Researcher: What surface does the binder cover on this target, a DUF6378 domain-containing protein? These are the starting sequences.

Target: MKKLEALEAAMHAVEQRGENYGDVRENHQRIASLWSVVLGQDVTPEQVVLCMTCLKVARLMETPKHEDSWVDIAGYGACGAEIADG

Binder, a 91-residue minibinder: MKLISLSEERRKRRLKKALELDEEMENMSADEIIDFVEEMVRESDDSDDAIVALFVATDRLNDMAGEISPEEFEAFLRNVAELVKELRKKQ

Predicted complex (target, then binder):
Amino acid sequence: MKKLEALEAAMHAVEQRGENYGDVRENHQRIASLWSVVLGQDVTPEQVVLCMTCLKVARLMETPKHEDSWVDIAGYGACGAEIADG
Amino acid sequence: MKLISLSEERRKRRLKKALELDEEMENMSADEIIDFVEEMVRESDDSDDAIVALFVATDRLNDMAGEISPEEFEAFLRNVAELVKELRKKQ
């Protein structure tokens, strides 16, 4: 996968997630709220995105050719930046 | 020293489980992931495995927006969270 193809795929995935799950902060806050209940501690939407990014990193350390994980890291980076901007 | 070693082994075990589940779920539909995780957590006696499964499934379903509705996704999260809480009370 060429670098611009990866960025393009990440853009489409972020757009599709927004179209179906809505605002990026609200979606990840919903996940964070439920994870907070499970873990018994405060989880932020940024931490959700970082945790999912870490899963992709771990997958790539075992399988560097897994293209979907590379695309997902780019998408989560964009989502995390928007969530942090407030 | 032995306590430190056990903590490191638990972390490694959870990471290995996460990668196994991620690879297994990659070929499943959203409905299959939901059924798989709910059954696994319901049958599990290890809250670590259940929590790891919740995290991996959340990541997968978050990428499957066209396959499930936001209401179905939220319902899954609530159902598994409740099952995990019950499992942790028994440990």
């Amino acid at each position: 996968m060429k670098k611009l193809e990866a960025l393009e795929a990440a853009m489409h995935a972020v757009e599709q997630r927004g179209e179906n799950y809505g605002d990026v902060r609200e979606n990840h806050q919903r996940i964070a709220s439920l994870w907070s209940v499970v873990l018994g501690q405060d989880v932020t939407p940024e931490q959700v995105v970082l945790c999912m990014t870490c899963l992709k990193v771990a997958r790539l350390m075992e399988t560097p050719k897994h293209e979907d994980s590379w695309v997902d890291i780019a998408g989560y980076g964009a989502c995390g930046a928007e969530i942090a901007d407030g | 020293m032995k306590l430190i070693s056990l903590s490191e082994e638990r972390r490694k075990r959870r990471l290995k489980k996460a990668l196994e589940l991620d690879e297994e779920m990659e070929n499943m539909s959203a409905d299959e992931i939901i059924d798989f995780v709910e059954e696994m957590v319901r049958e599990s006696d290890d809250s670590d495995d259940a929590i790891v499964a919740l995290f991996v499934a959340t990541d997968r379903l978050n990428d499957m927006a066209g396959e499930i509705s936001p209401e179905e996704f939220e319902a899954f999260l609530r159902n598994v969270a409740e099952l995990v809480k019950e499992l942790r009370k028994k440990q």

Modeller: It covers a mostly helical surface. The target's I31, L34, W35, V38, M52 and L55 form a hydrophobic stretch, bordered by Y21, Y76 and charged residues such as R17, R30, K56 and R59. The binder lays helices 1, 3 and 4 against it. All structures and binding outcomes here come from computation, not from experimental measurement.

Researcher: What does G66→S do to the starting design?

Modeller: It is expected to make no real difference. The binder's G66 lies in a loop and only grazes the target's N20. Serine adds a small polar side chain but merely brushes the target's Q16 and N20, so glycine stays.

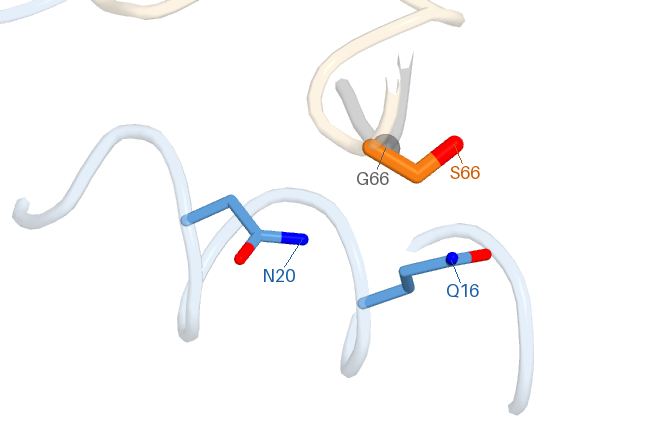
G66→S beside the target's Q16 and N20, with the old side chain in gray, the new one in orange and target residues in blue. These views use one predicted model apiece and draw its polar contacts as dashes; the description keeps to bonds found in a majority of the models.

Researcher: And F55→Y, on the binder's helix 3?

Modeller: The calculation rates it about level with the start. Phenylalanine rests on the target's W35 and L39. Tyrosine keeps W35, trades L39 for C51 and L55, and hydrogen bonds to the backbone of those residues. The new bonds may only repay the cost of taking a hydroxyl out of water. The mutation is not kept.

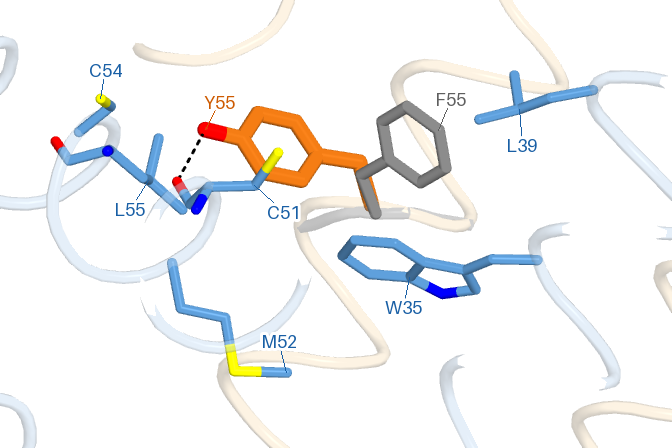
F55→Y with the target's W35, L39, C51, M52, C54 and L55.

Researcher: How does L77→E fare on helix 4?

Modeller: It is expected to hurt. The binder's leucine sits against the target's I31 and L34. Glutamate keeps L34 and forms a salt bridge with the target's R30, but loses I31, while the binder's T58 loses its hydrogen bond to the target's W35. An ion pair seems a poor exchange for nonpolar packing here, so leucine stays.

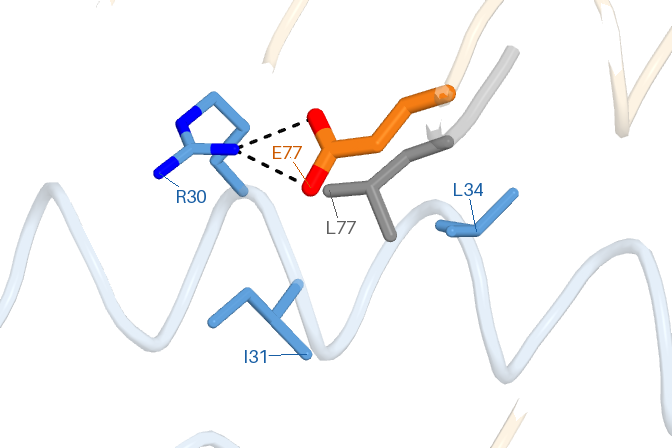
L77→E with the target's R30, I31 and L34.

Researcher: What about D63→T, on helix 3?

Modeller: That gives a better predicted binder. The binder's aspartate forms a salt bridge with the target's R17, but also sits near the target's D72, another negative charge. Neutral threonine gives up the bridge and nestles against R17 and the target's Y76. Relieving the repulsion while adding packing probably outweighs the lost ion pair. This becomes the best design so far.

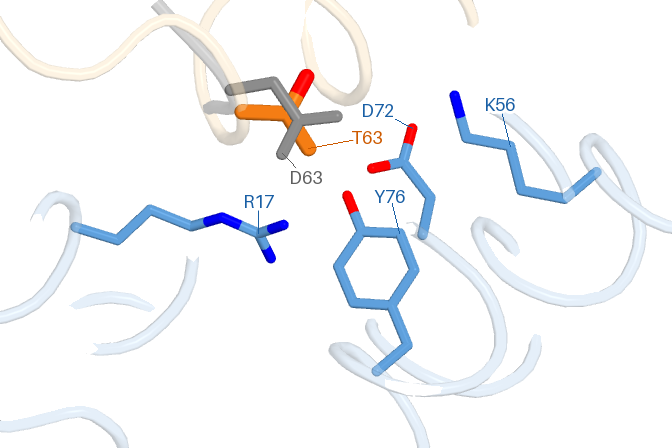
D63→T with the target's R17, K56, D72 and Y76.

Researcher: With T63 in place, what does P70→K do?

Modeller: It is favored by the calculation. On the binder's helix 4, both proline and lysine lean on the target's Y21, and lysine brings a positive charge near the target's R30, so the local contacts do not explain the gain. Packing also shifts elsewhere, with the binder's F55 leaving the target's L39 for C51 and L55, though that need not be the cause. The best design so far now carries D63→T/P70→K.

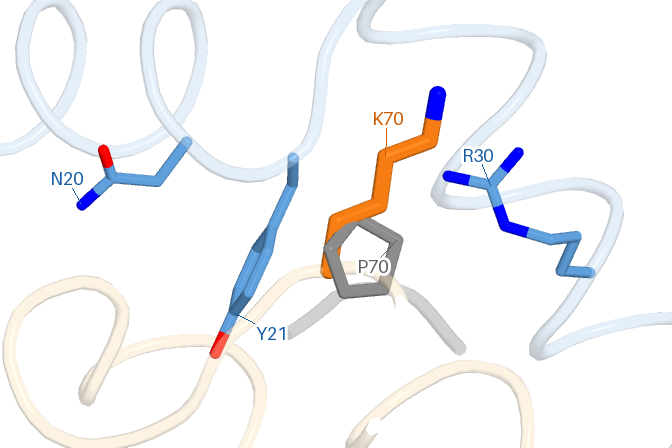
P70→K with the target's N20, Y21 and R30.

Researcher: The next step is D59→I, on helix 3.

Modeller: The result is a poorer predicted binder. The binder's D59 lies against the target's M52 and L55, forms a salt bridge with its K56 and hydrogen bonds to its Y76. Isoleucine keeps the packing and adds the target's W35, but can make neither polar interaction. The binder's D22 pairs with K56 instead, apparently without making up the loss. Aspartate is retained.

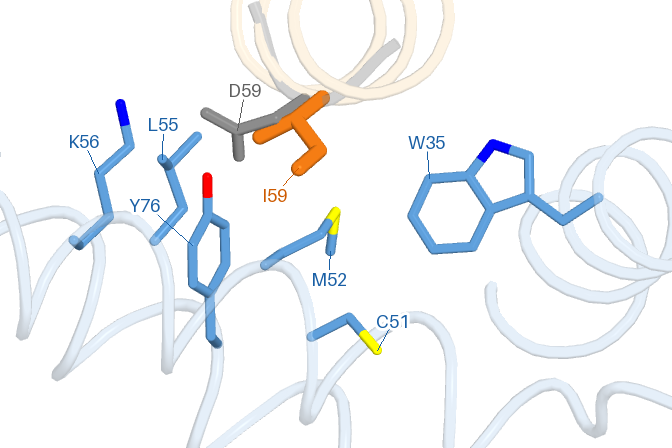
D59→I with the target's W35, C51, M52, L55, K56 and Y76.

Researcher: What happens with L77→I?

Modeller: This is expected to be a weaker binder. In the best design so far, the binder's L77 touches the target's R30, I31 and L34, whereas isoleucine reaches only L34. The two are equally large, but isoleucine branches closer to the backbone, so shape probably matters. Like glutamate, it loses I31, and it is not adopted.

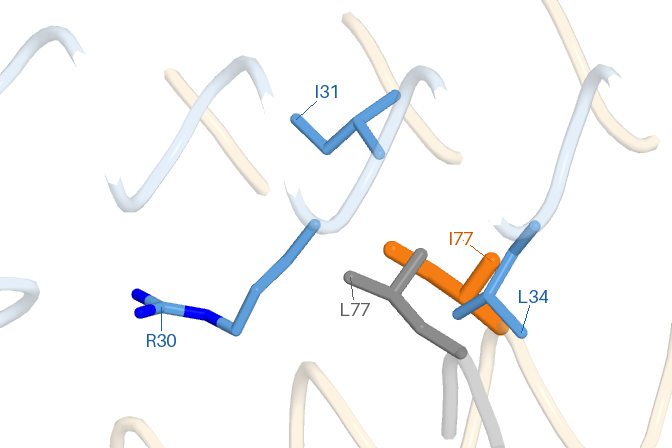
L77→I with the target's R30, I31 and L34.

Researcher: And L15→Y, over on helix 1?

Modeller: Predicted binding is essentially unchanged. The binder's leucine hardly meets the target's A58, while the larger tyrosine settles against it. Elsewhere, the binder's F55 slips off the target's L55. Extra contact at this edge seems to count for little, and leucine stays.

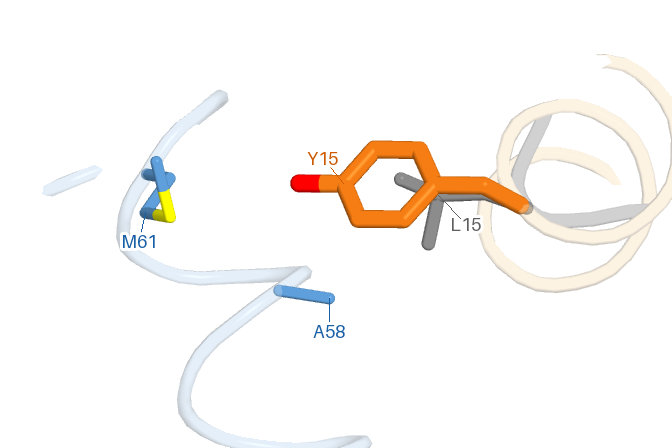
L15→Y with the target's A58 and M61.

Researcher: What comes of V56→A, on helix 3?

Modeller: The calculation disfavors it. Valine and alanine at this binder position both just skim the target's L55, so the interface contacts do not account for the drop. Valine might support the binder's own packing, but that is conjecture. It stays in place.

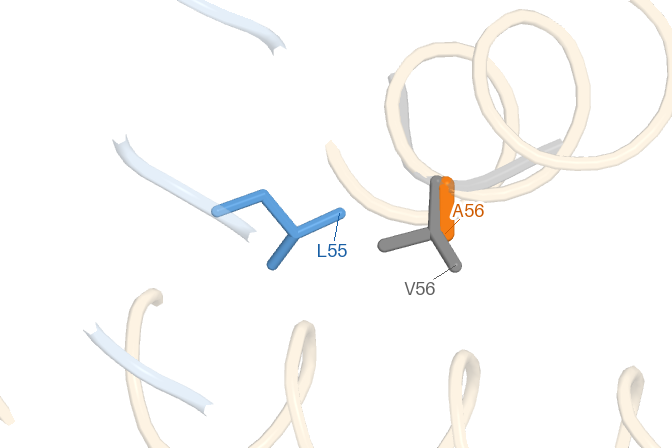
V56→A with the target's L55.

Researcher: What about reversing a charge on helix 1, with E23→K?

Modeller: The effect is predicted to be neutral. The binder's glutamate has only a glancing contact with the target's R59, and lysine forms a salt bridge with the target's E62. Ion pairs at the rim of an interface compete with water, which may be why this one adds so little. It is not carried forward.

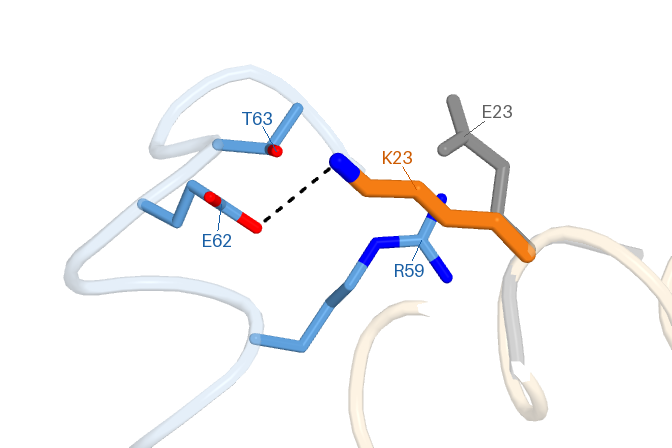
E23→K with the target's R59, E62 and T63.

Researcher: How does D59→L compare with the best design so far?

Modeller: It is expected to hurt. Leucine keeps only the target's M52, losing aspartate's contact with L55 and its polar links to K56 and Y76. As with isoleucine, the binder's N62 also loses its hydrogen bond to the target's Y76. Leucine resembles aspartate in outline, which suggests that polarity is what is missing. D59 remains.

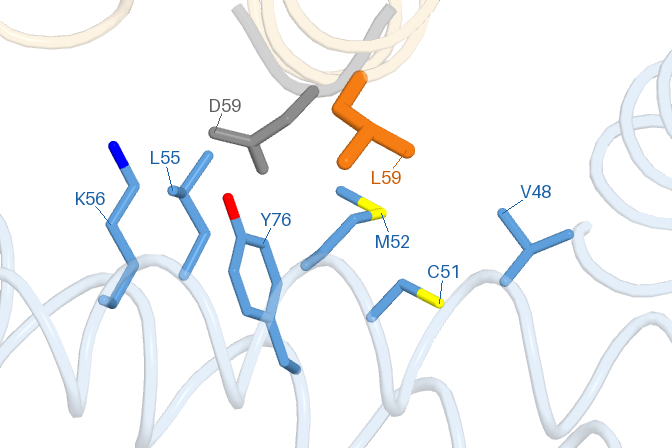
D59→L with the target's V48, C51, M52, L55, K56 and Y76.

Researcher: And I68→Y, in the loop before helix 4?

Modeller: That makes a far poorer predicted binder. The binder's isoleucine sits against the target's Y21, but tyrosine, though larger, scarcely touches Y21 or N20. Further along, the binder's V84 and K85 lose the target's V37. The ring may fit this turn badly and shift helix 4. Isoleucine is kept.

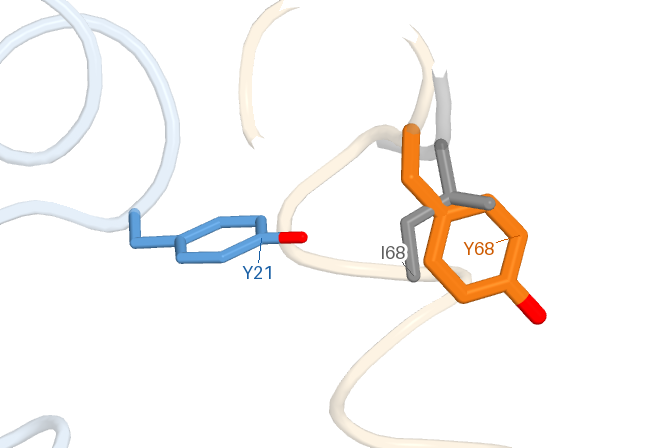
I68→Y with the target's Y21.

Researcher: What does L19→G do on helix 1?

Modeller: It is expected neither to help nor to hurt appreciably. The binder's leucine covers the target's A58, R59 and E62, and glycine all but abandons them. The binder's D22 and E23 move against R59, perhaps compensating, or the leucine may simply contribute little. The best design so far is unchanged.

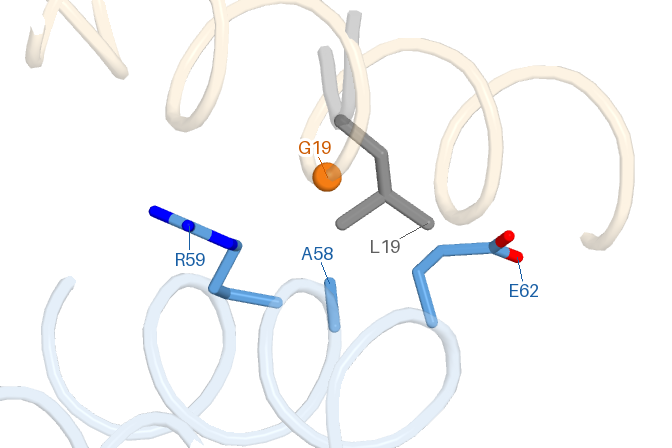
L19→G with the target's A58, R59 and E62.

Researcher: And its neighbor, with A18→I?

Modeller: The prediction hardly moves. Isoleucine presses on the target's L55, which the binder's alanine only grazes. However, the binder's F55 leaves the target's C51 and L55 for L39, and its A65 loses a backbone hydrogen bond to the target's N20. Gains and losses may cancel, and alanine stays.

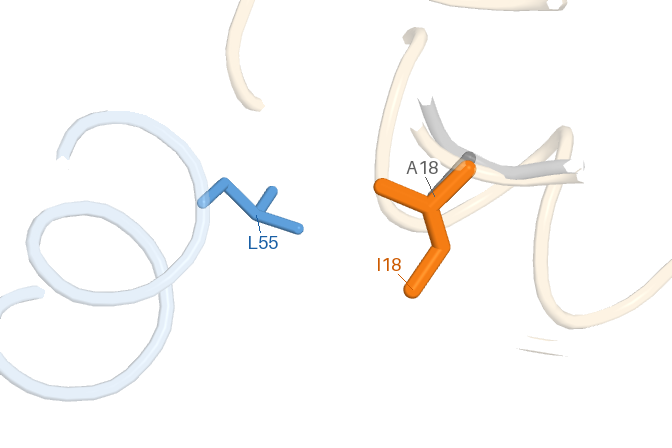
A18→I with the target's L55.

Researcher: How does E23→L turn out?

Modeller: It is an equally good predicted binder, or nearly so. Like the binder's glutamate, leucine only brushes the target's R59, and other contacts hold steady. The negative charge seems dispensable, but leucine finds nothing to bury itself against and is not kept.

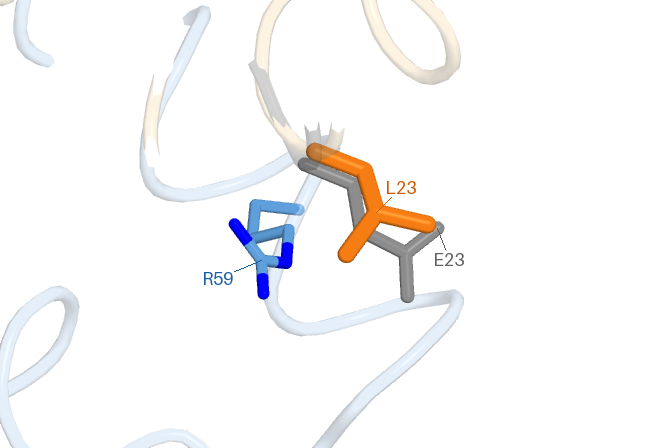
E23→L with the target's R59.

Researcher: What is the outcome of D59→W?

Modeller: It is strongly disfavored by the calculation. Tryptophan still touches the target's M52 and L55, but lacks aspartate's links to K56 and Y76. The binder's F55 also loses the target's C51 and L55, and its L54 loses the target's L34. All the replacements here forfeit the same polar interactions, and tryptophan's bulk probably adds to the damage. Aspartate stays.

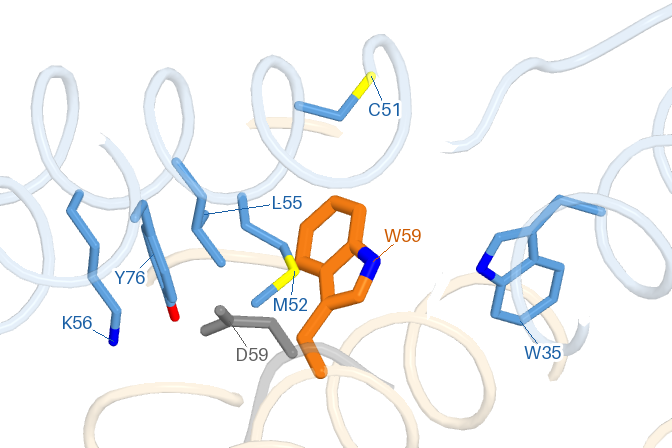
D59→W with the target's W35, C51, M52, L55, K56 and Y76.

Researcher: And F55→W?

Modeller: It is expected to be a weaker binder. In the best design so far, the binder's F55 fits among the target's W35, C51, M52 and L55. Tryptophan keeps W35 and L55 and hydrogen bonds to the backbone of C51, but no longer packs against C51 or M52. Since tyrosine was tolerated in the starting design, the double ring may be too broad. Phenylalanine remains.

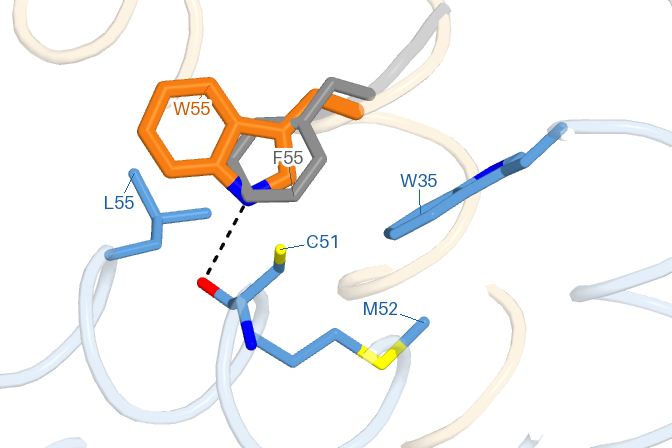
F55→W with the target's W35, C51, M52 and L55.

Researcher: What does E23→Q give?

Modeller: No meaningful change is predicted. Glutamine removes the binder's charge here and, like glutamate, stays at the fringe of the target's R59. Together with lysine and leucine, it suggests that this position is largely indifferent to side-chain chemistry. Glutamate is left in place.

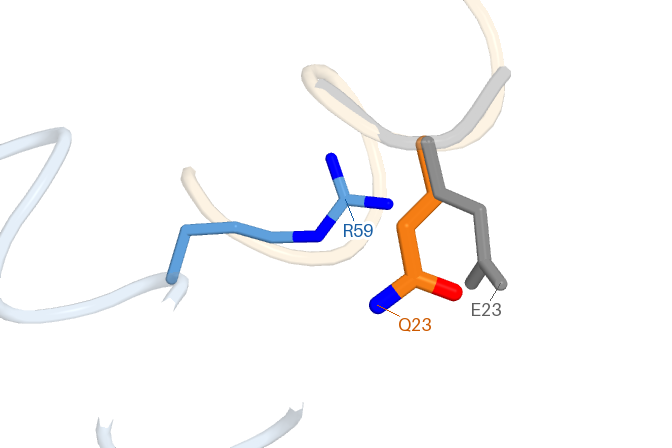
E23→Q with the target's R59.

Researcher: Which design comes out best overall?

Modeller: The one carrying D63→T/P70→K, which is a better predicted binder than the start and has a confidently modelled interface.

Its sequence is: MKLISLSEERRKRRLKKALELDEEMENMSADEIIDFVEEMVRESDDSDDAIVALFVATDRLNTMAGEISKEEFEAFLRNVAELVKELRKKQ

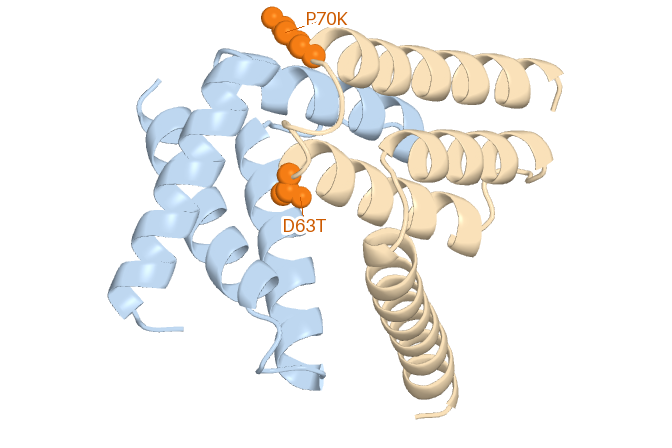
The whole final complex, with the target in pale blue, the binder in pale orange and the side chains that differ from the start as orange spheres.

Researcher: So what does this target want from a binder?

Modeller: The predictions favor well-fitted hydrophobic side chains around a polar anchor, mainly on helices 3 and 4. The anchor is the binder's D59, engaging the target's K56 and Y76. Binder position 55 suits a single aromatic ring beside the target's W35, position 77 a leucine spanning the target's I31 and L34, and position 68 an isoleucine against the target's Y21. Small, neutral threonine is preferred to aspartate at binder position 63, near the target's D72. The binder's K70 and V56 are also favored, for reasons the contacts leave unclear.

Binder positions 15, 18, 19, 23 and 66 tolerate the mutations tried, with no predicted gain. The calculations argue against hydrophobic replacements for the binder's D59, oversized rings at 55 or 68, and giving up snug packing at 77, even in return for a salt bridge.